A methionine on a loop beside a β-sheet is the landmark of this site, flanked by a proline and a leucine, with charged residues around the rim. The target is an Aspergillus protein annotated as Ubiquitin 3 binding protein But2 C-terminal domain-containing protein. None of the binders here has been made or assayed; structures and outcomes alike are computed.

Target sequence: MFNPRALDSNNPHNHFPGPRFAVNREGDDQKVKSVITFQPLMNREKTCTVAIKIPAMLEGQYAHGLTTMEVWTVDRSETPTWDNQPHKDQSVGKATFPTWEVQQGWLQRFMPLDCEEQMSYMVELSYPKGGGNIILWNQLMGKQGAPPIGWRILQGGC

Starting binder: SDLEELLRKLEEFRRAIEAGDKERADDAAHELSVAYYEALRRKLPGDRELRRYFHRNFAKHMIEYQATGKPLEAFRKLREAIEKLARL

Predicted structure:
Amino acid sequence: MFNPRALDSNNPHNHFPGPRFAVNREGDDQKVKSVITFQPLMNREKTCTVAIKIPAMLEGQYAHGLTTMEVWTVDRSETPTWDNQPHKDQSVGKATFPTWEVQQGWLQRFMPLDCEEQMSYMVELSYPKGGGNIILWNQLMGKQGAPPIGWRILQGGC
Amino acid sequence: SDLEELLRKLEEFRRAIEAGDKERADDAAHELSVAYYEALRRKLPGDRELRRYFHRNFAKHMIEYQATGKPLEAFRKLREAIEKLARL
């Protein structure tokens, strides 16, 4: 997985986000969306599922307010920004990010698709409207030997 | 057959929902969704656009269930999607 790229309305030309996932809405106004890109293994399972996993009592995350998010497939973009957002194609689902402590962690899997050489998704807050904020500082990219915390791509029926 | 497998997975999804077991229901929904997509790929291997149409329709009903929590309507639509796939 490449680093998440937070598209920030207050910095609409910025395309060098830090290694974190963020979405934010103030009232009905989306302020931050995130683009997440994966490179599945093309010589293995052919079905790919984007998912998010949050271990119990994990530090490095924040969620407040109305945190129902929607995940969309998007066109590949090398340098997405708020002013140059990739085109949304298909919703692969919604999930409410916990604003409460989860005893055994939280795993949400979205709708599966054919695996492709690069798969990009955009995440934004969805209904109900109102203020909401989600930040994950522990979205690790490229760390070998440990699964990344946060967003991942699952290949096959797992 | 694909039809029998998909209906069995749909039934497990129903049972998990009736048991109030959210984790079991989430697992069942995922297994059903993957099985549907794999069966669709087998039925329509050379027609990506038609597979995409069937997949979008199935996904819409599963997402609508996840958003509304209305299992009866979702089951009917998911079953119809499964039966339509089987007639391919």

The binder is a helical miniprotein of 88 residues whose second and third helices lie across the target's Met111, Pro112 and Leu113. Each round mutates the best design so far and is compared with it. Target residues are marked as such; all others are the binder's.

## Round 1

Q: What does p.Arg51Glu/p.Arg52Gln do in helix 3?

A: It ranks far worse, and the model cannot place it reliably. Arg51 forms a salt bridge with target Asp114, and Arg52 with target Asp89. Reversing one charge and removing the other probably suits this acidic edge poorly.

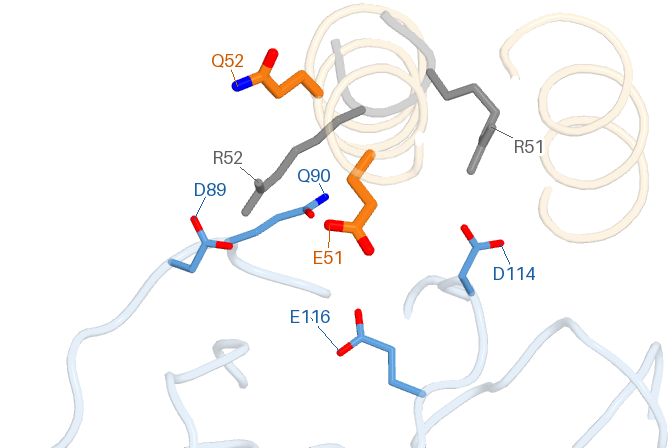
p.Arg51Glu/p.Arg52Gln on the earlier pose, with old side chains gray, new ones orange and target Asp89, Gln90, Asp114 and Glu116 blue. Dashes in these pictures mark polar contacts in a single prediction; the text counts only contacts that most of the models share.

## Round 2

Q: How does p.Asp27Trp/p.Arg56Asn compare?

A: Predicted affinity is about the same, so the starting design stays. In helix 2, Trp27 trades a salt bridge with target Arg109 for packing against that residue and target Cys158. In helix 3, Asn56 gives up the bridge to target Asp89 and hydrogen bonds to target Gln90, which also switches a hydrogen bond from His55 to Arg52. Gains and losses may cancel.

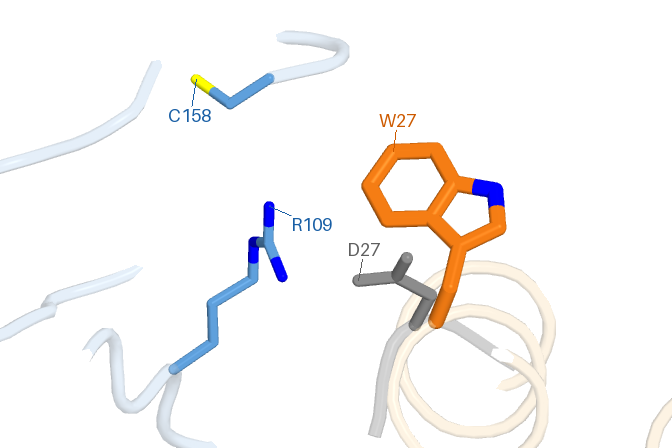
p.Asp27Trp beside target Arg109 and Cys158.

## Round 3

Q: What follows from p.Arg56His/p.Gln66Glu in helix 3?

A: Predicted affinity falls sharply, and the binding mode becomes uncertain. Arg56 pairs with target Asp89, while Gln66 only grazes target Lys94 and Gln108. Since round 2 tolerates losing that arginine, the old contacts do not explain the drop.

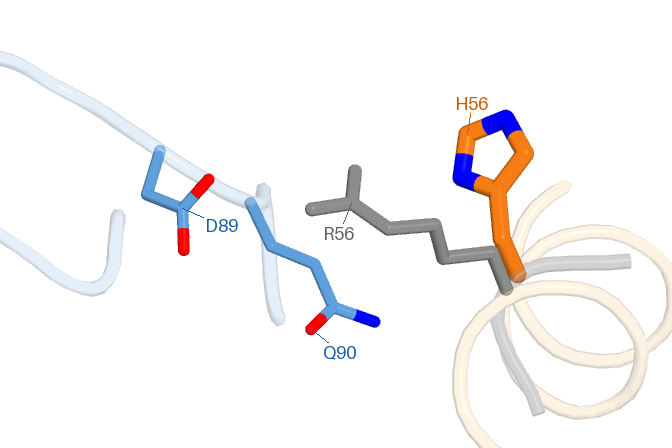
p.Arg56His near target Asp89 and Gln90.

## Round 4

Q: How does the binder take p.Arg41Tyr/p.Ala59Leu?

A: It ranks much worse, with no dependable placement. Arg41, in helix 2, hydrogen bonds to target Thr47 and the backbone of target Lys46, and pairs with target Asp114, a charge interaction tyrosine cannot supply. Ala59 rests against target Met111, where leucine may be too large. Either mutation could be responsible.

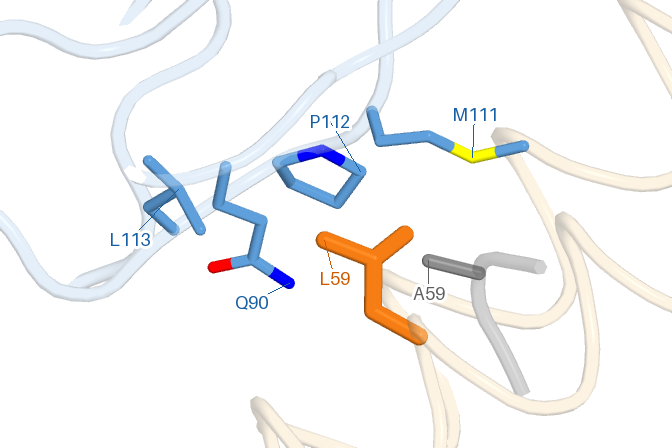
p.Ala59Leu with target Gln90, Met111, Pro112 and Leu113.

## Round 5

Q: What comes of p.Asp27Ser/p.Arg56Tyr?

A: The ranking is essentially unchanged, and neither mutation is kept. The salt bridges to target Arg109 and Asp89 go, and neither new residue finds a lasting partner. Glu38 gains a hydrogen bond to target Thr47, His55 loses one to target Gln90, and Ser33 and Phe58 leave target Met111. The two bridges look dispensable, perhaps because water competes for such charges.

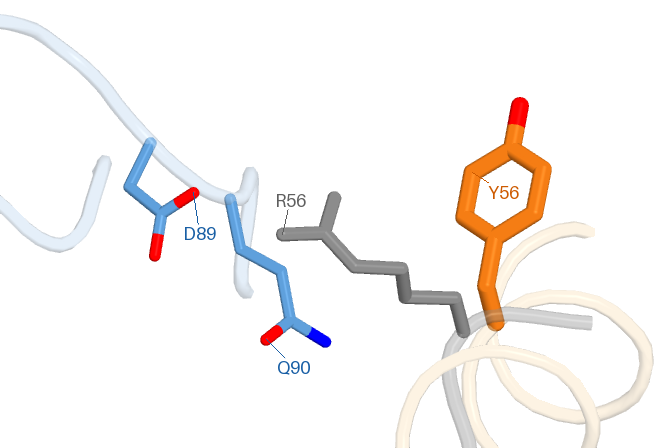
p.Arg56Tyr near target Asp89 and Gln90.

## Round 6

Q: Where does p.Asp26Ile/p.Arg41Tyr, in helix 2, rank?

A: Far below the best design so far, and its docking is unreliable. Asp26 only brushes target Arg109, whereas Arg41 ties into the target's Lys46, Thr47 and Asp114. A second large fall involving Tyr41 casts suspicion on it, though it is never tried alone.

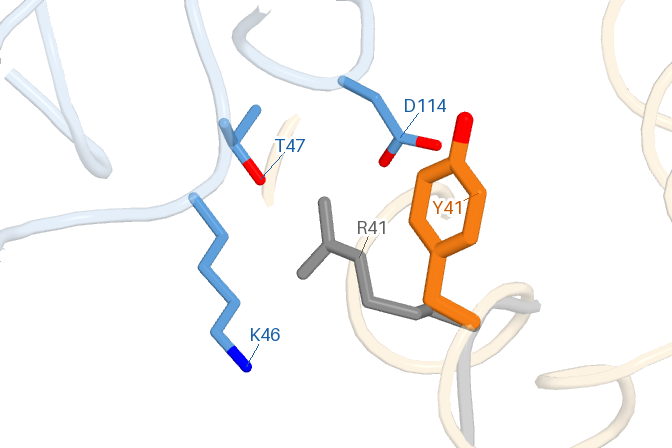
p.Arg41Tyr on the earlier pose, with target Lys46, Thr47 and Asp114.

## Round 7

Q: What is the effect of p.Tyr37Asp/p.Met62Leu?

A: Predicted affinity falls steeply, leaving no trustworthy complex. Tyr37, in helix 2, lies against target Leu113 and hydrogen bonds to target Asp114. Aspartate would remove that nonpolar cover and bring like charges together. Branched Leu62 might also fit target Met111 differently from flexible methionine.

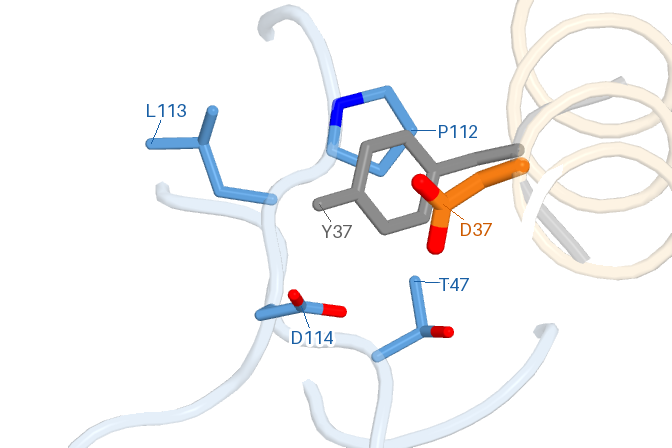
p.Tyr37Asp on the earlier pose, with target Pro112, Leu113 and Asp114.

## Round 8

Q: And p.Val34Ala/p.Tyr37Phe, a helical turn apart?

A: This ranks worse, with its position on the target in doubt. Alanine offers target Pro112 less surface than Val34 does, and phenylalanine lacks the hydroxyl that tyrosine can offer target Asp114. The two effects cannot be separated.

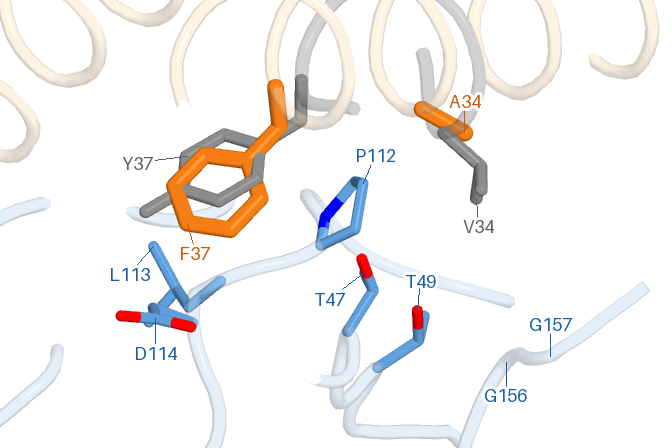
p.Val34Ala/p.Tyr37Phe with target Pro112, Leu113 and Asp114.

## Round 9

Q: What happens with p.Val34Lys/p.Tyr37Lys?

A: The design ranks far worse and has no convincing binding mode. Lysine could in principle pair with target Asp114, but these positions cover target Pro112 and Leu113, where burying charge is probably costly.

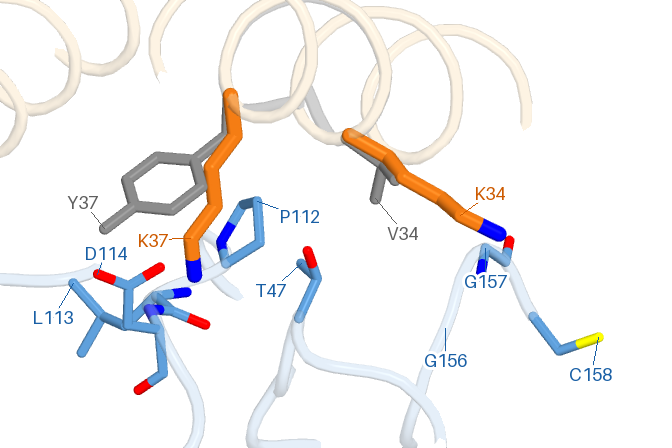
p.Val34Lys/p.Tyr37Lys on the earlier pose, with target Pro112, Leu113 and Asp114.

## Round 10

Q: How does p.His30Gly/p.Glu38Pro fare in helix 2?

A: Predicted affinity falls a long way, and placement is uncertain. Glycine removes the ring that leans on target Thr49 and Arg109. Glu38 hardly reaches target Thr47, but proline there cannot donate a backbone hydrogen bond. Both mutations may destabilize the helix.

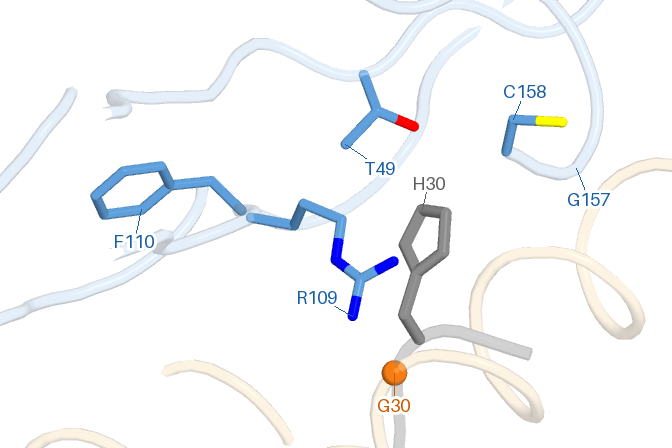
p.His30Gly on the earlier pose, with target Thr49, Arg109 and Cys158.

## Round 11

Q: What does p.Arg52Gln/p.Phe58Met bring to helix 3?

A: A much worse rank, without a reliable model of the complex. Gln52 cannot form the salt bridge to target Asp89, and Met58 replaces a ring touching target Met111. Gln52 also features in round 1, so losing this charge may hurt the starting design.

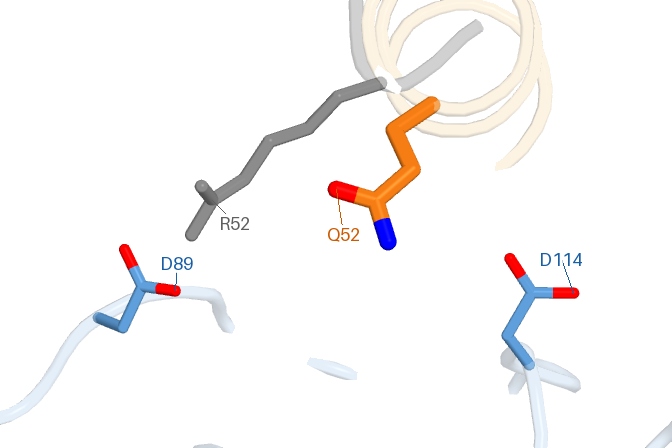
p.Arg52Gln with target Asp89 and Asp114.

## Round 12

Q: What about p.His30Gln/p.Tyr37Ser?

A: Predicted affinity falls, and the docking is doubtful. Glutamine replaces the ring against target Thr49 and Arg109, while small, polar serine probably leaves target Leu113 poorly covered.

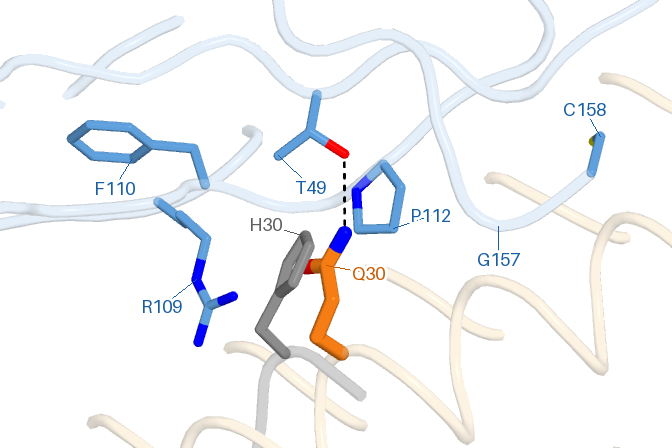
p.His30Gln with target Thr49, Arg109 and Cys158.

## Round 13

Q: How does p.His55Tyr/p.Met62Val perform in helix 3?

A: It ranks better, and both mutations carry forward. His55 hydrogen bonds to target Gln90 and the backbone of target Pro112, and touches target Leu113; Tyr55 simply lies against target Gln90. Val62 keeps contact with target Met111 using a shorter side chain.

Elsewhere, Tyr37 reaches target Pro112 and Glu38 bonds to target Thr47, while Ser33 leaves target Met111 and Arg51 and Arg52 lose their original salt bridges. The helices may seat more favorably, but neither mutation alone can be credited.

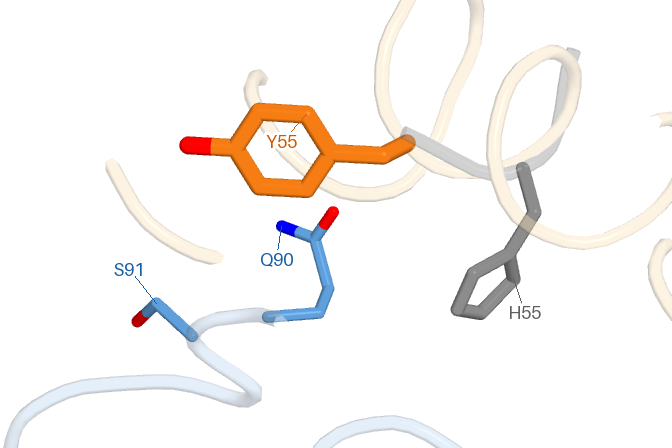
p.His55Tyr, with the old binder laid onto the new pose, beside target Gln90 and Ser91.

## Round 14

Q: What does p.Tyr37Leu/p.Arg56Glu change?

A: Predicted affinity rises, making this the best design so far. Leu37 keeps tyrosine's contacts with target Pro112 and Leu113 but drops those with target Asp114, and Glu38 lets go of target Thr47. Position 56 has no lasting target contact before or after. In this background, nonpolar fit at 37 seems to matter more than hydrogen bonding, although Glu56 may contribute indirectly.

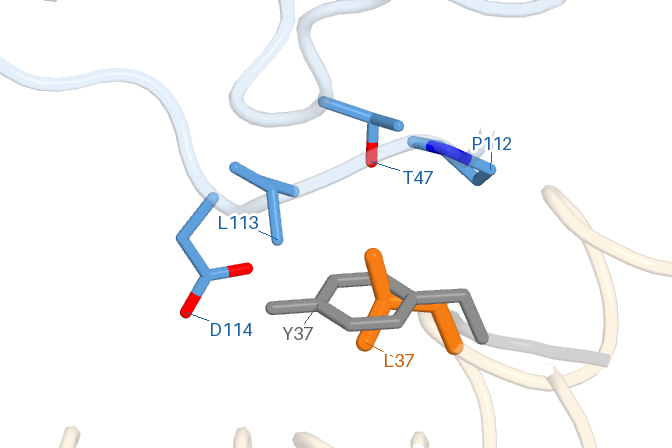
p.Tyr37Leu with target Pro112, Leu113 and Asp114.

## Round 15

Q: What results from p.Leu50Pro/p.Arg51Phe, early in helix 3?

A: The design ranks far worse. By now Arg51 bridges to target Asp89 and Glu116 and touches target Leu113. Phe51 meets target Gln90 and Leu113 but cannot pair with the acids. Position 50 just skims target Asp114 either way, though proline could disturb the backbone. Binder Asp47 moves away from the like-charged target Asp114, evidently without compensating.

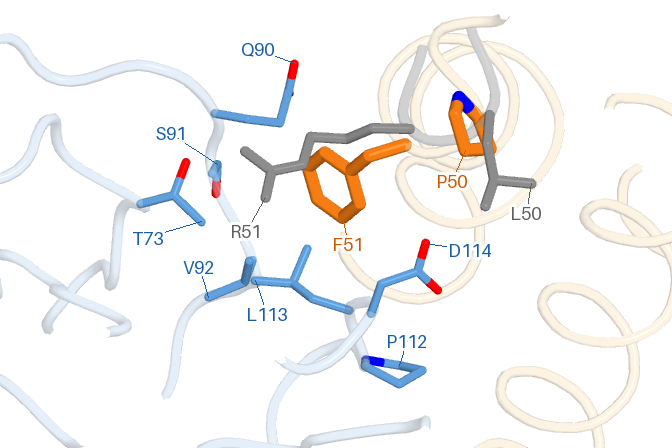
p.Leu50Pro/p.Arg51Phe with target Thr73, Gln90, Leu113 and Asp114.

## Round 16

Q: How does p.Ala67Gly/p.Phe75Tyr, in helices 3 and 4, compare?

A: It ranks better, and both mutations are kept. Neither old residue holds the target; Gly67 only brushes target Lys94, and Tyr75 stays clear. The effect is probably indirect: Arg51 gains a hydrogen bond to target Thr73, Phe54 settles against target Met111, Ile63 meets target Ser91, and binder Asp47 no longer sits near target Asp114.

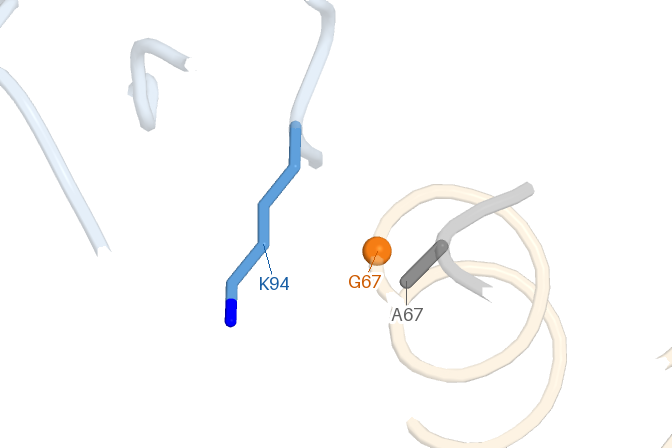
p.Ala67Gly beside target Lys94.

## Round 17

Q: What is the outcome of p.Phe58Tyr/p.Leu72Phe?

A: Predicted affinity holds about level, and the pair is not adopted. Tyr58 reaches target Met111, which Phe58 no longer does, while position 72 in helix 4 stays off the target. Tyr55 gains contacts with target Leu113 and the backbone of target Pro112, but Arg51 loses target Thr73, Asp89 and Glu116. These shifts may offset each other.

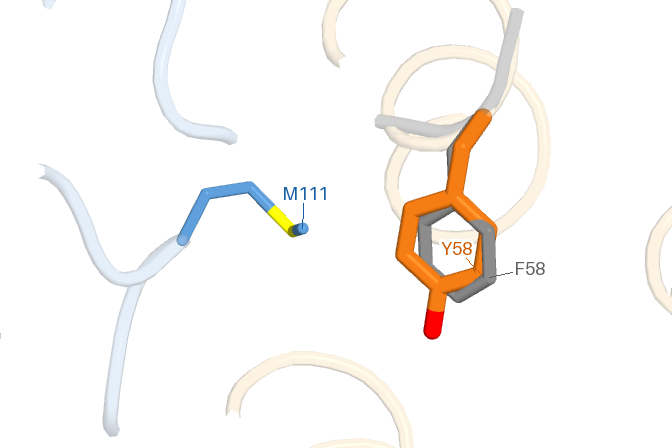
p.Phe58Tyr beside target Met111.

## Round 18

Q: And p.Arg52Lys/p.Tyr55His?

A: The rank hardly moves, so the best design so far stands. Lys52 keeps arginine's charge and its glancing contact with target Gln90, and His55 rests against that same residue as tyrosine does. This hints that Val62 matters more to round 13's gain, though the background has since changed.

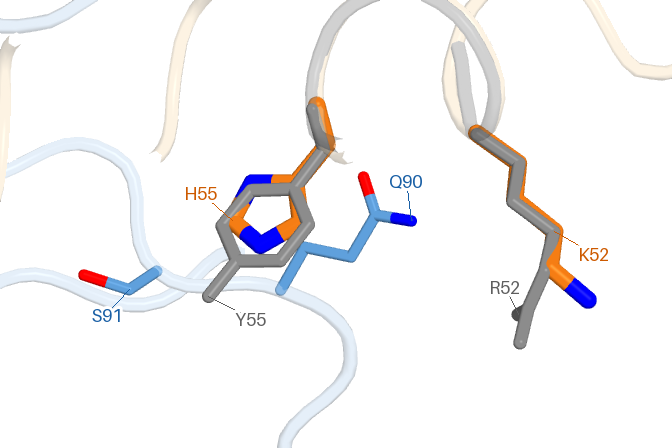
p.Arg52Lys/p.Tyr55His with target Gln90 and Ser91.

## The final design

The best design overall comes from round 16 and carries p.Tyr37Leu/p.His55Tyr/p.Arg56Glu/p.Met62Val/p.Ala67Gly/p.Phe75Tyr. It ranks far better than the start, and its interface is predicted with confidence.

Final binder: SDLEELLRKLEEFRRAIEAGDKERADDAAHELSVAYLEALRRKLPGDRELRRYFYENFAKHVIEYQGTGKPLEAYRKLREAIEKLARL

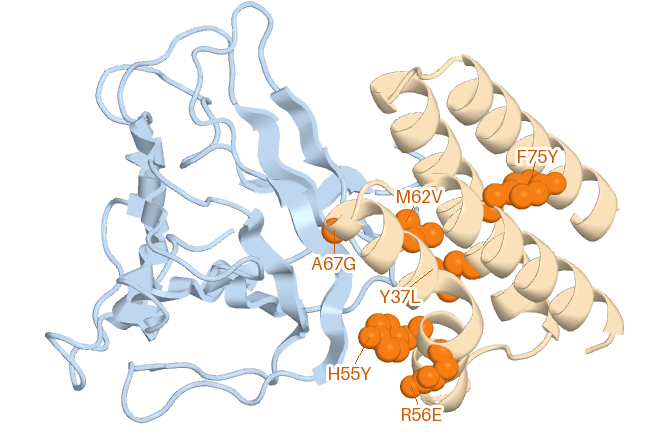
The final complex, with the target pale blue, the binder pale orange and side chains that differ from the start as orange spheres.

## What the target wants

The predictions favor nonpolar cover for the target's central loop. Phe54, Ala59, Val62 and Ile63 surround target Met111, while Ser33, Val34 and Leu37 meet target Pro112, with Leu37 extending to target Leu113. Ile63 and Gln66 reach the target strand that includes Lys94, and either tyrosine or histidine at 55 suits target Gln90.

At the rim, they favor Arg41 for target Thr47 and Asp114, Arg51 near target Asp89 and Glu116, a positive charge at 52, and His30 against target Thr49, Arg109 and Cys158. The original salt bridges from 27 and 56 appear optional.

Because mutations come in pairs, each preference is an inference. With that caution, the predictions argue against charged or small polar residues at 37, shrinking or charging 34, enlarging 59, replacing the arginines at 41 and 51, and putting proline in the contacting helices.